# Binder variants against a 3-dehydroquinate synthase C-terminal domain-containing protein

The target is the 3-dehydroquinate synthase C-terminal domain-containing protein from Deltaproteobacteria bacterium.

Target sequence: MGCETKALIVSEDELDRGKRALVNLGHTFAHAFETHAGFGLFPHGLAVAVGLIAACDLSARIRVCEEGLAVRVRRHILDAGMPTDLGNLSGETHWDKEAIYSSMLHDKKTVNGQINFVLMREIGEPFVCSEVPQQLVFETLEKLGAV

Starting binder, the first incumbent: SPPLFRPAANFSFLSPEARARVEKTVRKARRRLEKDPDVASVTVKALESEDGSPAAALTARDANGNVILALFIEFDENGNPEEIFFFDFRPLPQ

A model of the two together, with the target as the first chain:
């Protein structure tokens, strides 16, 4: 069951005719990366960029969005000059997938011991998902370079 | 599989009419990003897909040079906006 989420949806603007997307996902991942590596090691926006890619990849893994959308988001973040994996976020950090996952469990946004992810069905359609199997989260983290 | 976009020098690969529509949209997008008080500069990249469809990547930086916003516009072959990706890399409000 999907739940309503507080998404940053930009009201209609002068950019008529196109779908607008406020791709402001990945805060659960970004916070976990910062917690794991140590706050202040890298600018927050870099963690958000990698966190967005993680959220989109996970959305595709649980089959709530097209894999092609996740690939497009990653490419756009790369084109903006942002990191697209954990090694590029911090090459000095040992990215342990179990430690990262544990920090998500200790995030104050968990409910009944379940991690709440903000995931995406389509551009501009975020939702909160609490029923994500741990193995799929590990697969996303591994794709981003965690061990 | 989704189209991949590669760098282009500008939008001259388009017909004049499509180019005019793309450039108008990009100017509006740039102005919108520049209105954000945290934005110190905006850069624009022209992009082309394998089928000749244009895209534009706009990157907004703060006074420290950190990327804080990005706007990626995918156009159809006629230069009309088709999909717009807006990224905000700043902390989310609580």
């Amino acid at each position: 069951m999907g739940c309503e989420t507080k998404a940053l949806i930009v009201s209609e603007d002068e950019l008529d005719r196109g779908k607008r997307a406020l791709v402001n996902l990945g805060h659960t991942f970004a916070h976990a990366f910062e917690t794991h590596a140590g706050f202040g090691l890298f600018p927050h926006g870099l963690a958000v960029a990698v966190g967005l890619i993680a959220a989109c990849d996970l959305s595709a893994r649980i089959r709530v969005c097209e894999e092609g959308l996740a690939v497009r988001v990653r490419r756009h973040i790369l084109d903006a000059g942002m990191p697209t994996d954990l090694g590029n976020l911090s090459g000095e950090t040992h990215w342990d997938k179990e430690a990262i996952y544990s920090s998500m469990l200790h995030d104050k946004k968990t409910v009944n011991g379940q991690i709440n992810f903000v995931l995406m069905r389509e551009i501009g359609e975020p939702f909160v998902c609490s029923e994500v199997p741990q193995q799929l989260v590990f697969e996303t983290l591994e794709k981003l370079g965690a061990v | 599989s989704p189209p991949l976009f590669r760098p282009a020098a500008n939008f001259s690969f388009l017909s004049p009419e499509a180019r005019a529509r793309v450039e108008k949209t990009v100017r509006k997008a740039r102005r919108r990003l520049e209105k954000d008080p945290d934005v110190a500069s905006v850069t624009v990249k022209a992009l082309e897909s394998e089928d000749g469809s244009p895209a534009a990547a706009l990157t907004a930086r703060d006074a420290n040079g950190n990327v804080i916003l990005a706007l990626f516009i995918e156009f159809d072959e006629n230069g009309n906006p088709e999909e717009i990706f807006f990224f905000d890399f700043r902390p989310l409000p609580q």

Everything said here about structure and binding is computed, not measured.

## Phenylalanine 5 to valine, valine 67 to tyrosine, phenylalanine 72 to tyrosine, leucine 92 to glutamine

Problem: In the incumbent, Phe72 on strand 4 packs against the target's His76. Two loop residues also make contact, Val67 with the target's Met82 and Leu92 with its His27, while Phe5 on strand 1 only grazes its Arg75. In which direction do the four mutations together push predicted binding?

Solution: Downward, and by a large margin; the incumbent stays. The model no longer places the binder with confidence, so no new contacts can be read. Three of the mutations add polarity where greasy side chains met the target, which may contribute, but the four cannot be separated.

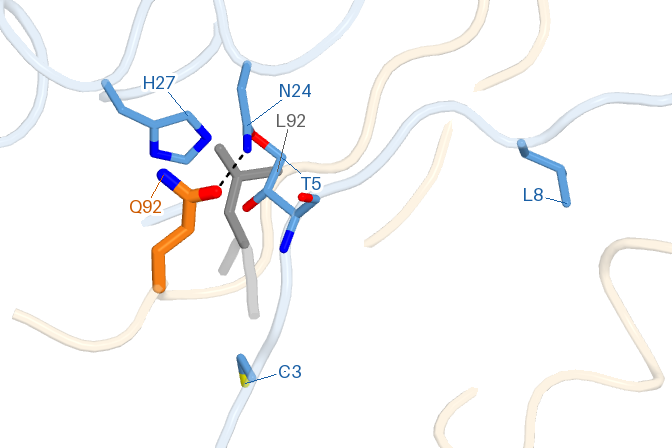
Leucine 92 to glutamine, with the old side chain gray, the new one orange and the target's residues blue, among them His27 and Asn24. Dashes in these pictures mark polar contacts in a single prediction; the description keeps to bonds found in a majority of the models.

## Leucine 47 to asparagine, proline 91 to leucine

Problem: Leu47 on strand 2 lightly touches the target's Asp79, and Pro91 in the C-terminal loop packs on the target's His44. Would leucine 47 to asparagine with proline 91 to leucine tighten or loosen the predicted grip on the target?

Solution: Loosen it, plainly, so the incumbent is kept. Asn47 still only grazes Asp79, while Leu91 leaves His44 for the target's Val23, and the whole pose shifts. Losing the proline's rigidity may matter, though the pair hides which mutation is responsible.

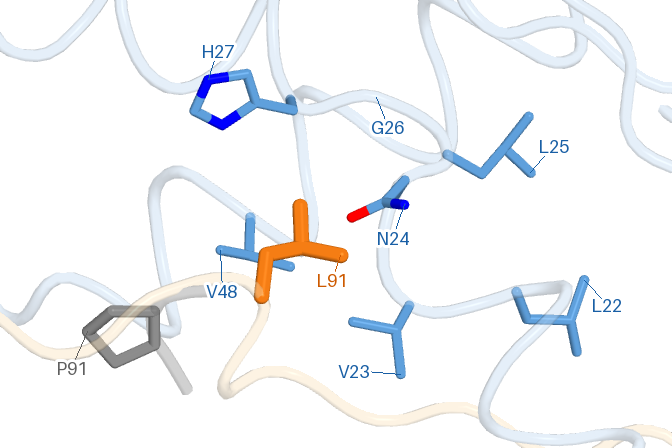
Proline 91 to leucine, drawn with target residues including Val23, His27 and Val48.

## Aspartate 88 to threonine, glutamine 94 to methionine

Problem: Asp88, at the end of strand 5, lightly touches the target's Val23, Asn24 and Val48. Gln94, the last residue, has no steady contact. Could you be kind and say whether, after aspartate 88 to threonine and glutamine 94 to methionine, the binder is predicted to attach better than before?

Solution: No, it is expected to attach less well, and the incumbent stands. Thr88 keeps its light touch on Val23 and Val48 but not Asn24, and Met94 still reaches nothing steadily. Changes this small do not explain the drop.

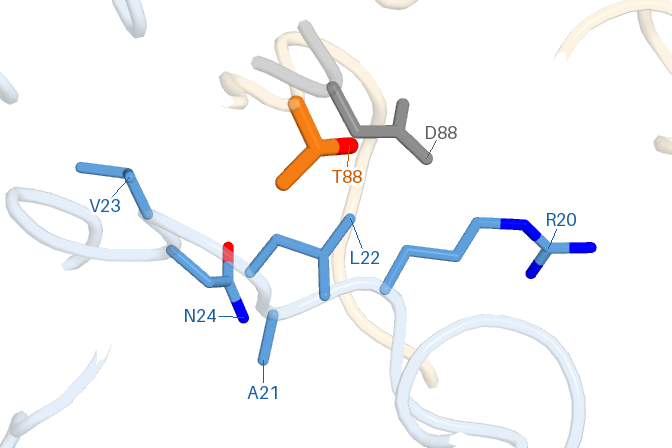
Aspartate 88 to threonine, drawn with target residues including Val23 and Asn24.

## Isoleucine 84 to valine, leucine 92 to proline

Problem: Ile84 on strand 5 packs on the target's Leu15, and Leu92 in the C-terminal loop packs on its His27. In which direction do isoleucine 84 to valine and leucine 92 to proline push predicted binding?

Solution: Downward, plainly; the incumbent remains. Val84 loses Leu15 but pairs backbone to backbone with the target's Lys19. Pro92 still packs on His27, and the binder's Arg32 newly packs on the target's Val10. Valine's smaller side chain may fill the space by Leu15 less well, but proline's share is unknown.

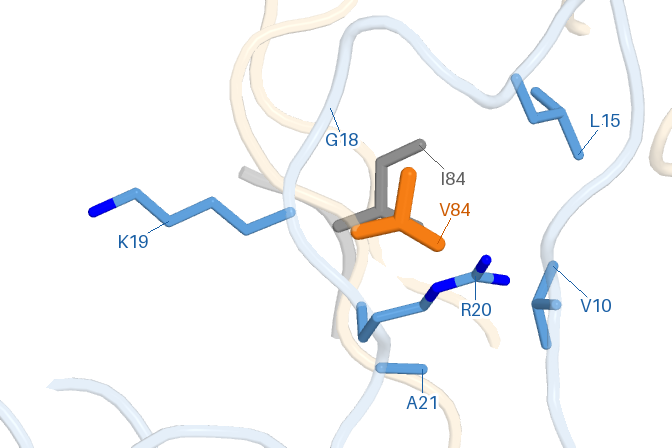
Isoleucine 84 to valine, drawn with target residues including Leu15 and Lys19.

## Glutamate 74 to serine, phenylalanine 86 to leucine

Problem: Glu74 on strand 4 forms a salt bridge with the target's Arg72 and a hydrogen bond to its His76. Phe86 on strand 5 packs on the target's Leu22. Would glutamate 74 to serine with phenylalanine 86 to leucine tighten or loosen the predicted grip?

Solution: Loosen it, severely, so the incumbent holds its place. The model finds no trustworthy placement for this variant. Serine carries no charge and cannot form the salt bridge to Arg72, a likely part of the loss, though leucine 86 arrives at the same time.

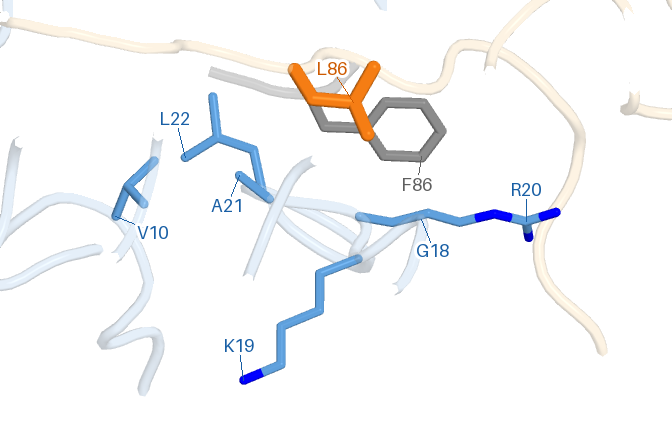
Phenylalanine 86 to leucine, drawn with target residues including Ala21 and Leu22.

## Arginine 32 to glutamate, threonine 43 to aspartate

Problem: Arg32 on helix 1 and Thr43 on strand 2 both lack steady contact with the target. Could you be kind and say whether, after arginine 32 to glutamate and threonine 43 to aspartate, the binder is predicted to attach better?

Solution: No, less well, by a plain step; the incumbent stays. Neither new acid gains a steady contact. The pose shifts, and the binder's Pro93 now packs on the target's Glu4. These contacts give no clear reason for the decline.

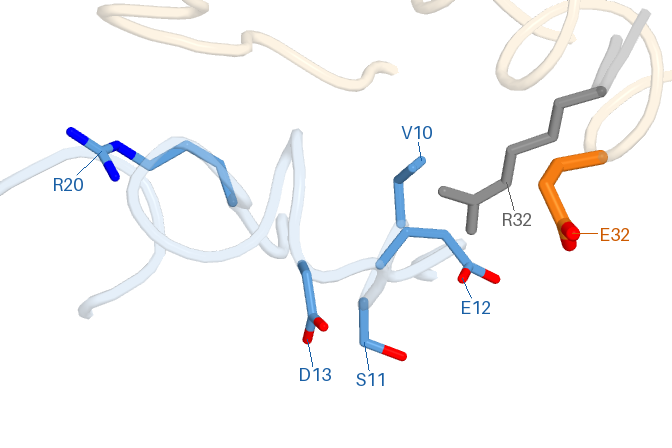
Arginine 32 to glutamate, drawn with target residues including Glu12, Asp13 and Arg20.

## Isoleucine 84 to alanine, phenylalanine 85 to methionine

Problem: These neighbors sit on strand 5. Ile84 packs on the target's Leu15, and Phe85 packs on its Leu69, Arg72, Val73, His76 and Ile123. In which direction do isoleucine 84 to alanine and phenylalanine 85 to methionine push predicted binding?

Solution: Downward, and far; the incumbent is retained. Ala84 merely grazes the target's Val10 and Ser11. Met85 keeps most of its partners but loses Leu69, and the pose shifts. Alanine is probably too small to replace isoleucine's packing, while methionine gives up an aromatic ring; their shares are not separable.

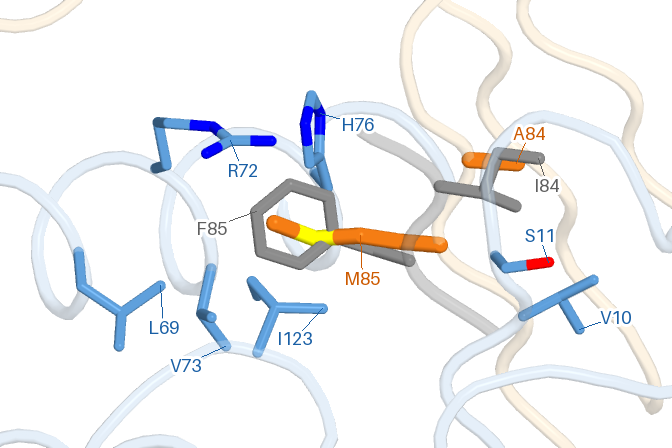
Phenylalanine 85 to methionine and isoleucine 84 to alanine, drawn with target residues including Leu15, Arg72 and His76.

## Arginine 32 to glutamine, threonine 43 to aspartate, serine 49 to threonine, phenylalanine 72 to leucine

Problem: Phe72 on strand 4 packs on the target's His76. Arg32 on helix 1, and Thr43 and Ser49 on strand 2, have no steady contact. Would the four mutations tighten or loosen the predicted grip?

Solution: Loosen it, by a large amount, so the incumbent continues. Yet Leu72 still packs on His76, Gln32 now packs on the target's Leu15, and the binder's Glu74 also packs on His76. Asp43 and Thr49 remain without steady contact. The contacts do not account for so large a fall.

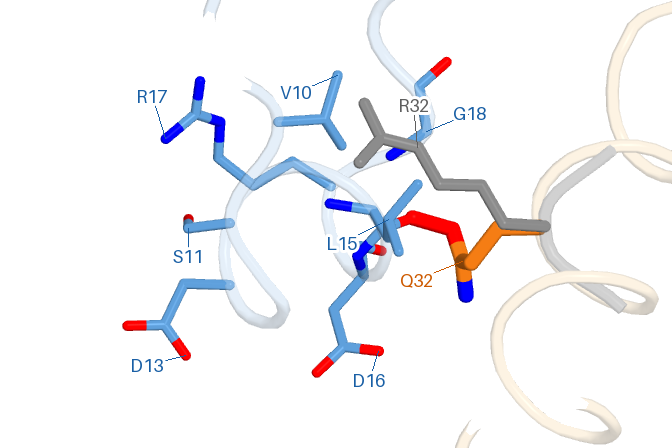
Arginine 32 to glutamine, drawn with target residues including Leu15 and Asp13.

## Arginine 61 to isoleucine, phenylalanine 89 to arginine

Problem: Phe89, in the loop after strand 5, packs on the target's Gly45, Val48, Ala49, Leu52 and Met82. Arg61 on strand 3 just brushes its Ala80. Could you be kind and say whether, after arginine 61 to isoleucine and phenylalanine 89 to arginine, the binder is predicted to attach better?

Solution: No, it is expected to attach less well, and the incumbent is unchanged. The binder adopts a different pose, in which Arg89 forms a salt bridge with the target's Glu14 and Ile61 has no steady contact. A charged side chain probably suits the greasy surroundings of Phe89 poorly.

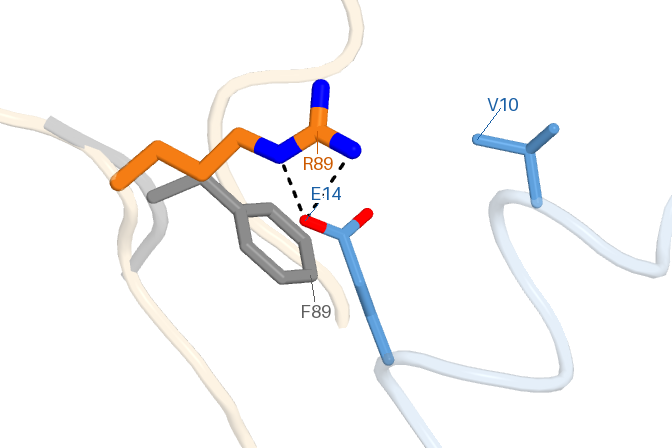
Phenylalanine 89 to arginine, with the old binder laid onto the new pose and the target's Val10 and Glu14 drawn.

## Phenylalanine 86 to alanine, phenylalanine 87 to glutamate

Problem: On strand 5, Phe86 packs on the target's Leu22, and Phe87 packs on its Val73, His76 and Ile77. In which direction do phenylalanine 86 to alanine and phenylalanine 87 to glutamate push predicted binding?

Solution: Downward, steeply; the incumbent is not replaced. No confident placement results. One mutation removes most of a greasy side chain and the other puts a charge beside Val73 and Ile77, so either could plausibly hurt.

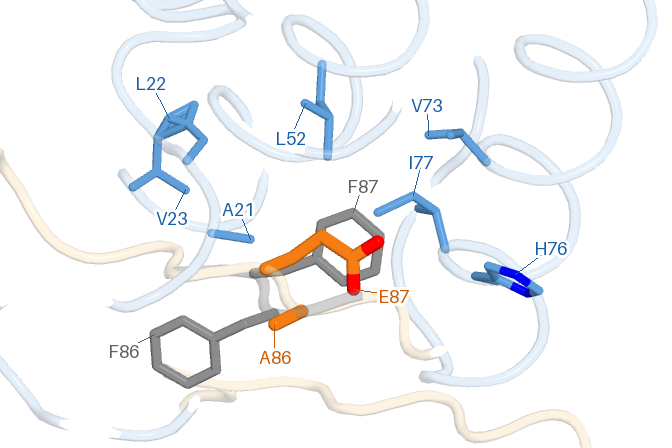
Phenylalanine 87 to glutamate and phenylalanine 86 to alanine, drawn with target residues including Leu22, Val73 and His76.

## Alanine 29 to tyrosine, lysine 45 to isoleucine, threonine 59 to valine, isoleucine 84 to valine

Problem: Lys45 on strand 2 hydrogen-bonds to the backbone of the target's Asp79, and Ile84 on strand 5 packs on its Leu15. Thr59 on strand 3 grazes its Ala80, and Ala29 on helix 1 has no steady contact. Would the four mutations tighten or loosen the predicted grip?

Solution: Neither, by prediction; the result is about level and the incumbent stays. Tyr29 packs on Leu15 and Val59 on Ala80, while Ile45 only grazes Asp79 and Val84 only grazes Leu15 and the target's Ile123. The new packing may offset the lost hydrogen bond and the weakened contact at 84.

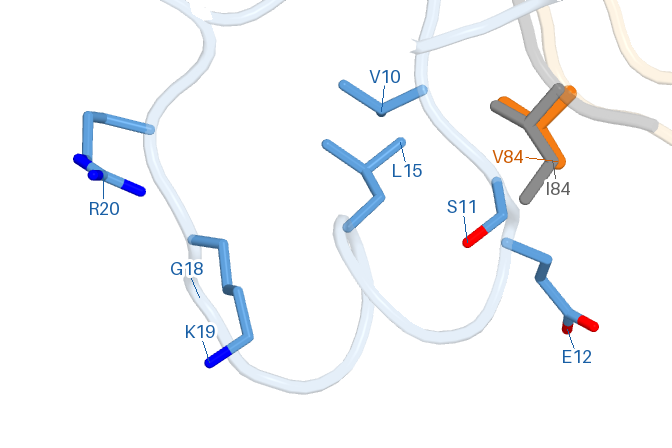
Isoleucine 84 to valine, drawn with target residues including Leu15 and Lys19.

## Arginine 61 to glutamine, leucine 71 to valine, glutamate 83 to aspartate, phenylalanine 86 to isoleucine

Problem: Glu83 on strand 5 forms a salt bridge with the target's Arg72, and Phe86 on the same strand packs on its Leu22. Arg61 on strand 3 and Leu71 on strand 4 only graze its Ala80 and Leu15. Could you be kind and say whether, after the four mutations, the binder is predicted to attach better?

Solution: Yes, plainly better, and this variant becomes the incumbent. Asp83 keeps the salt bridge and adds packing on Ile123. Ile86 packs on the target's Ile9 and Leu22 and pairs through its backbone with Ala21 and Val23. Val71 grazes Ile9, Gln61 has no steady contact, and the binder's Glu74 packs on His76. Aspartate preserves the charge and isoleucine the greasiness, which may help, but no single mutation can claim the gain.

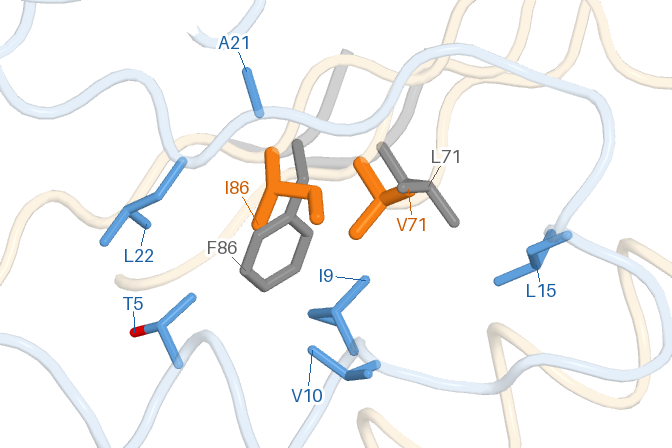
Phenylalanine 86 to isoleucine and leucine 71 to valine, drawn with target residues including Ile9, Leu15 and Leu22.

## Phenylalanine 5 to methionine, phenylalanine 87 to tyrosine

Problem: In the new incumbent, the backbone of Phe5 on strand 1 hydrogen-bonds to the target's Arg75. Phe87 on strand 5 packs on its Val23, Val73, His76 and Ile77. In which direction do phenylalanine 5 to methionine and phenylalanine 87 to tyrosine push predicted binding?

Solution: Upward, plainly, and the pair is carried forward. Met5 has no steady contact. Tyr87 packs on the target's Ala21, Val73, His76 and Ile77, and hydrogen-bonds to His76. Elsewhere, the binder's Arg32 gains a salt bridge with the target's Asp13, while Pro2, Glu74 and Ile86 each lose a packing contact. Tyrosine probably helps by keeping the aromatic ring while adding a polar group, though methionine 5 is not tested alone.

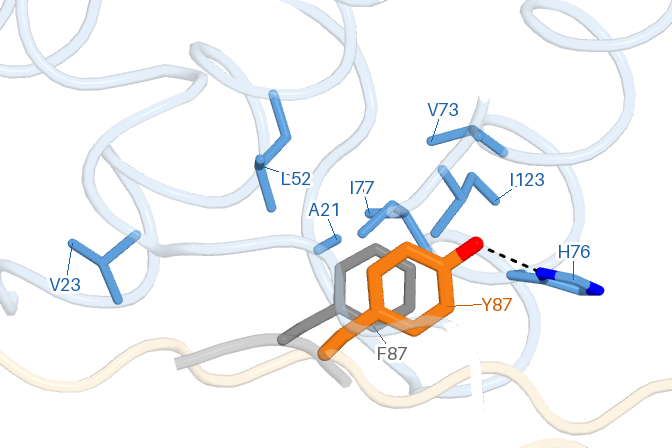
Phenylalanine 87 to tyrosine, drawn with target residues including Val73, His76 and Ile77.

## Valine 71 to isoleucine, glutamate 74 to threonine

Problem: Both residues sit on strand 4. Glu74 holds a salt bridge with the target's Arg72, and Val71 grazes its Leu15. Would valine 71 to isoleucine with glutamate 74 to threonine tighten or loosen the predicted grip?

Solution: Loosen it, by a wide margin; the incumbent stays. Neither Ile71 nor Thr74 makes a steady contact. Threonine is uncharged and cannot replace the salt bridge, the likeliest reason, although isoleucine 71 may contribute.

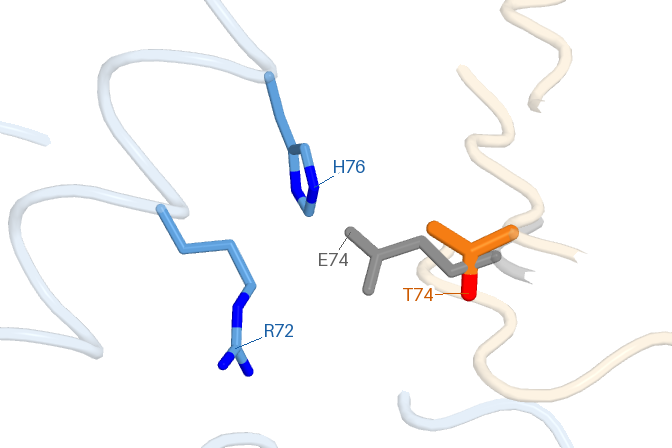
Glutamate 74 to threonine, drawn with the target's Arg72 and His76.

## Lysine 28 to phenylalanine, aspartate 88 to serine

Problem: Lys28 on helix 1 forms a salt bridge with the target's Glu14, and Asp88 at the end of strand 5 packs on its Val23. Could you be kind and say whether, after lysine 28 to phenylalanine and aspartate 88 to serine, the binder is predicted to attach better?

Solution: No, about as before, so the incumbent is kept. Phe28 packs on the target's Glu12 and Glu14, and Ser88 just touches Val23 and Val48. The binder's Arg32 trades its salt bridge with Asp13 for one with Glu12. Lost and gained contacts may roughly cancel.

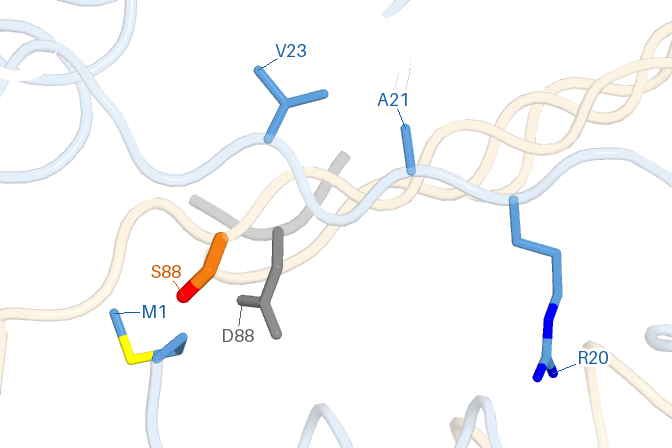
Aspartate 88 to serine, drawn with target residues including Ala21 and Val23.

## Leucine 47 to arginine, asparagine 66 to proline

Problem: Leu47 on strand 2 grazes the target's Asp79, and Asn66 in a loop grazes its Pro43. In which direction do leucine 47 to arginine and asparagine 66 to proline push predicted binding?

Solution: Upward, plainly; this variant becomes the incumbent. Arg47 forms a salt bridge with Asp79, while Pro66 has no steady contact. The binder's Leu4, Thr25 and Leu69 newly pack on the target's Arg75, Leu15 and Leu8, and Ile84 lets go of its Gly18. Opposite charges at Arg47 and Asp79 are a likely help, but proline 66 may share in the gain.

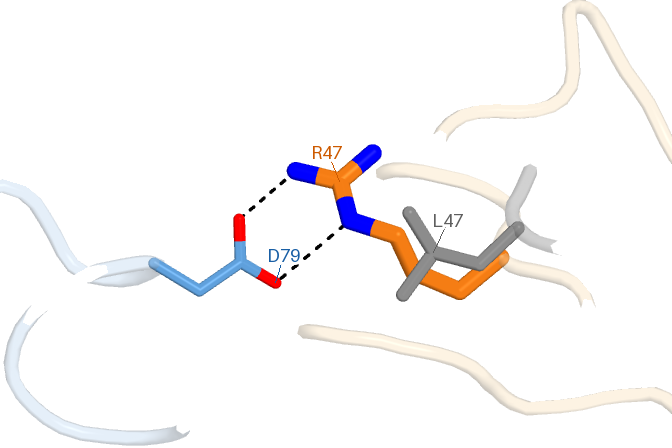
Leucine 47 to arginine, drawn with the target's Asp79.

## Proline 81 to valine, tyrosine 87 to methionine

Problem: Tyr87 on strand 5 packs on the target's Val23, Leu52, Val73, His76 and Ile77 and hydrogen-bonds to His76. Pro81 in a loop grazes its Arg17 and Gly18. Would proline 81 to valine with tyrosine 87 to methionine tighten or loosen the predicted grip?

Solution: Loosen it, plainly, so the incumbent stays. Met87 packs on the target's Leu22, Leu52 and Ile77 but loses Val73 and His76, and Val81 has no steady contact. The packing of Leu4, Thr25 and Leu69 gained with arginine 47 and proline 66 also disappears. Methionine has neither the ring nor the hydroxyl of tyrosine, a probable part of the loss.

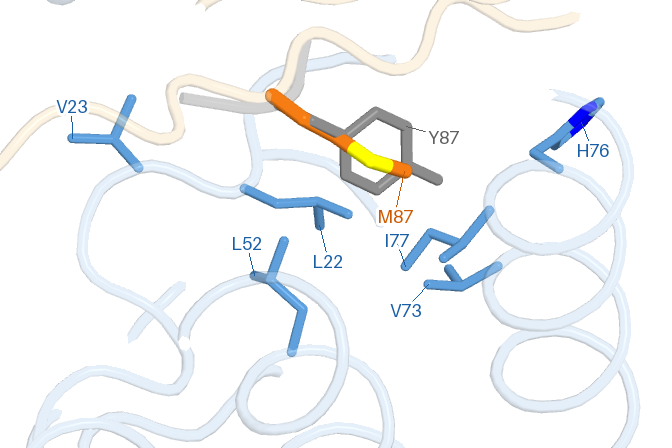
Tyrosine 87 to methionine, drawn with target residues including Leu52, Val73 and His76.

## The final incumbent

The best design overall is the variant that introduced arginine 47 and proline 66. It is predicted to bind far better than the starting binder.

Final binder sequence: SPPLMRPAANFSFLSPEARARVEKTVRKARRRLEKDPDVASVTVKARESEDGSPAAALTAQDANGPVILAVFIEFDENGNPEDIFIYDFRPLPQ

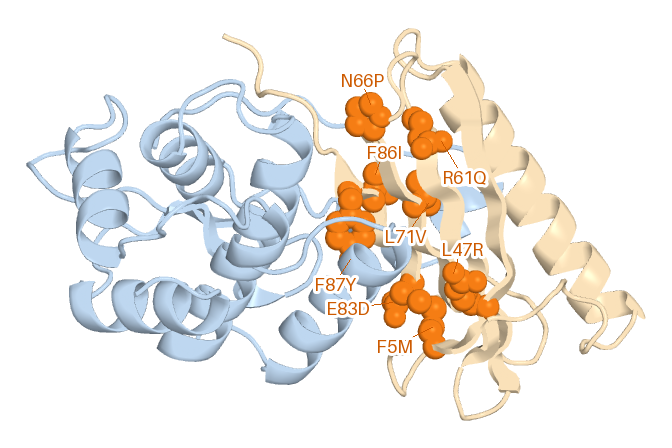
The whole final complex, with the target pale blue, the binder pale orange and the side chains that differ from the start shown as orange spheres.

## What does this target want from a binder?

The predictions favor a greasy strand 5 and following loop, bordered by well-placed charges. At 87, an aromatic side chain looks best, with tyrosine also able to hydrogen-bond to the target's His76; glutamate and methionine both appear in weaker variants. Phe85 and Phe89 sit among largely greasy target residues, and the variants replacing them do worse. Position 86 seems to suit isoleucine, while 84 tolerates valine in one combination but not another.

Acids at 74 and 83 face the target's Arg72. Both variants that remove the acid at 74 fall far, though each carries a second mutation. Arginine at 47 is a promising partner for the target's Asp79; asparagine there comes with a weaker result, alongside leucine 91.

The predictions advise against shrinking or charging the greasy contacts of strand 5, and against giving up the acid at 74. Phe72, Pro91 and Leu92 are also safer left alone, though their replacements were only tried in combination. Because most mutations arrive together, these are leanings to test one at a time, not settled rules.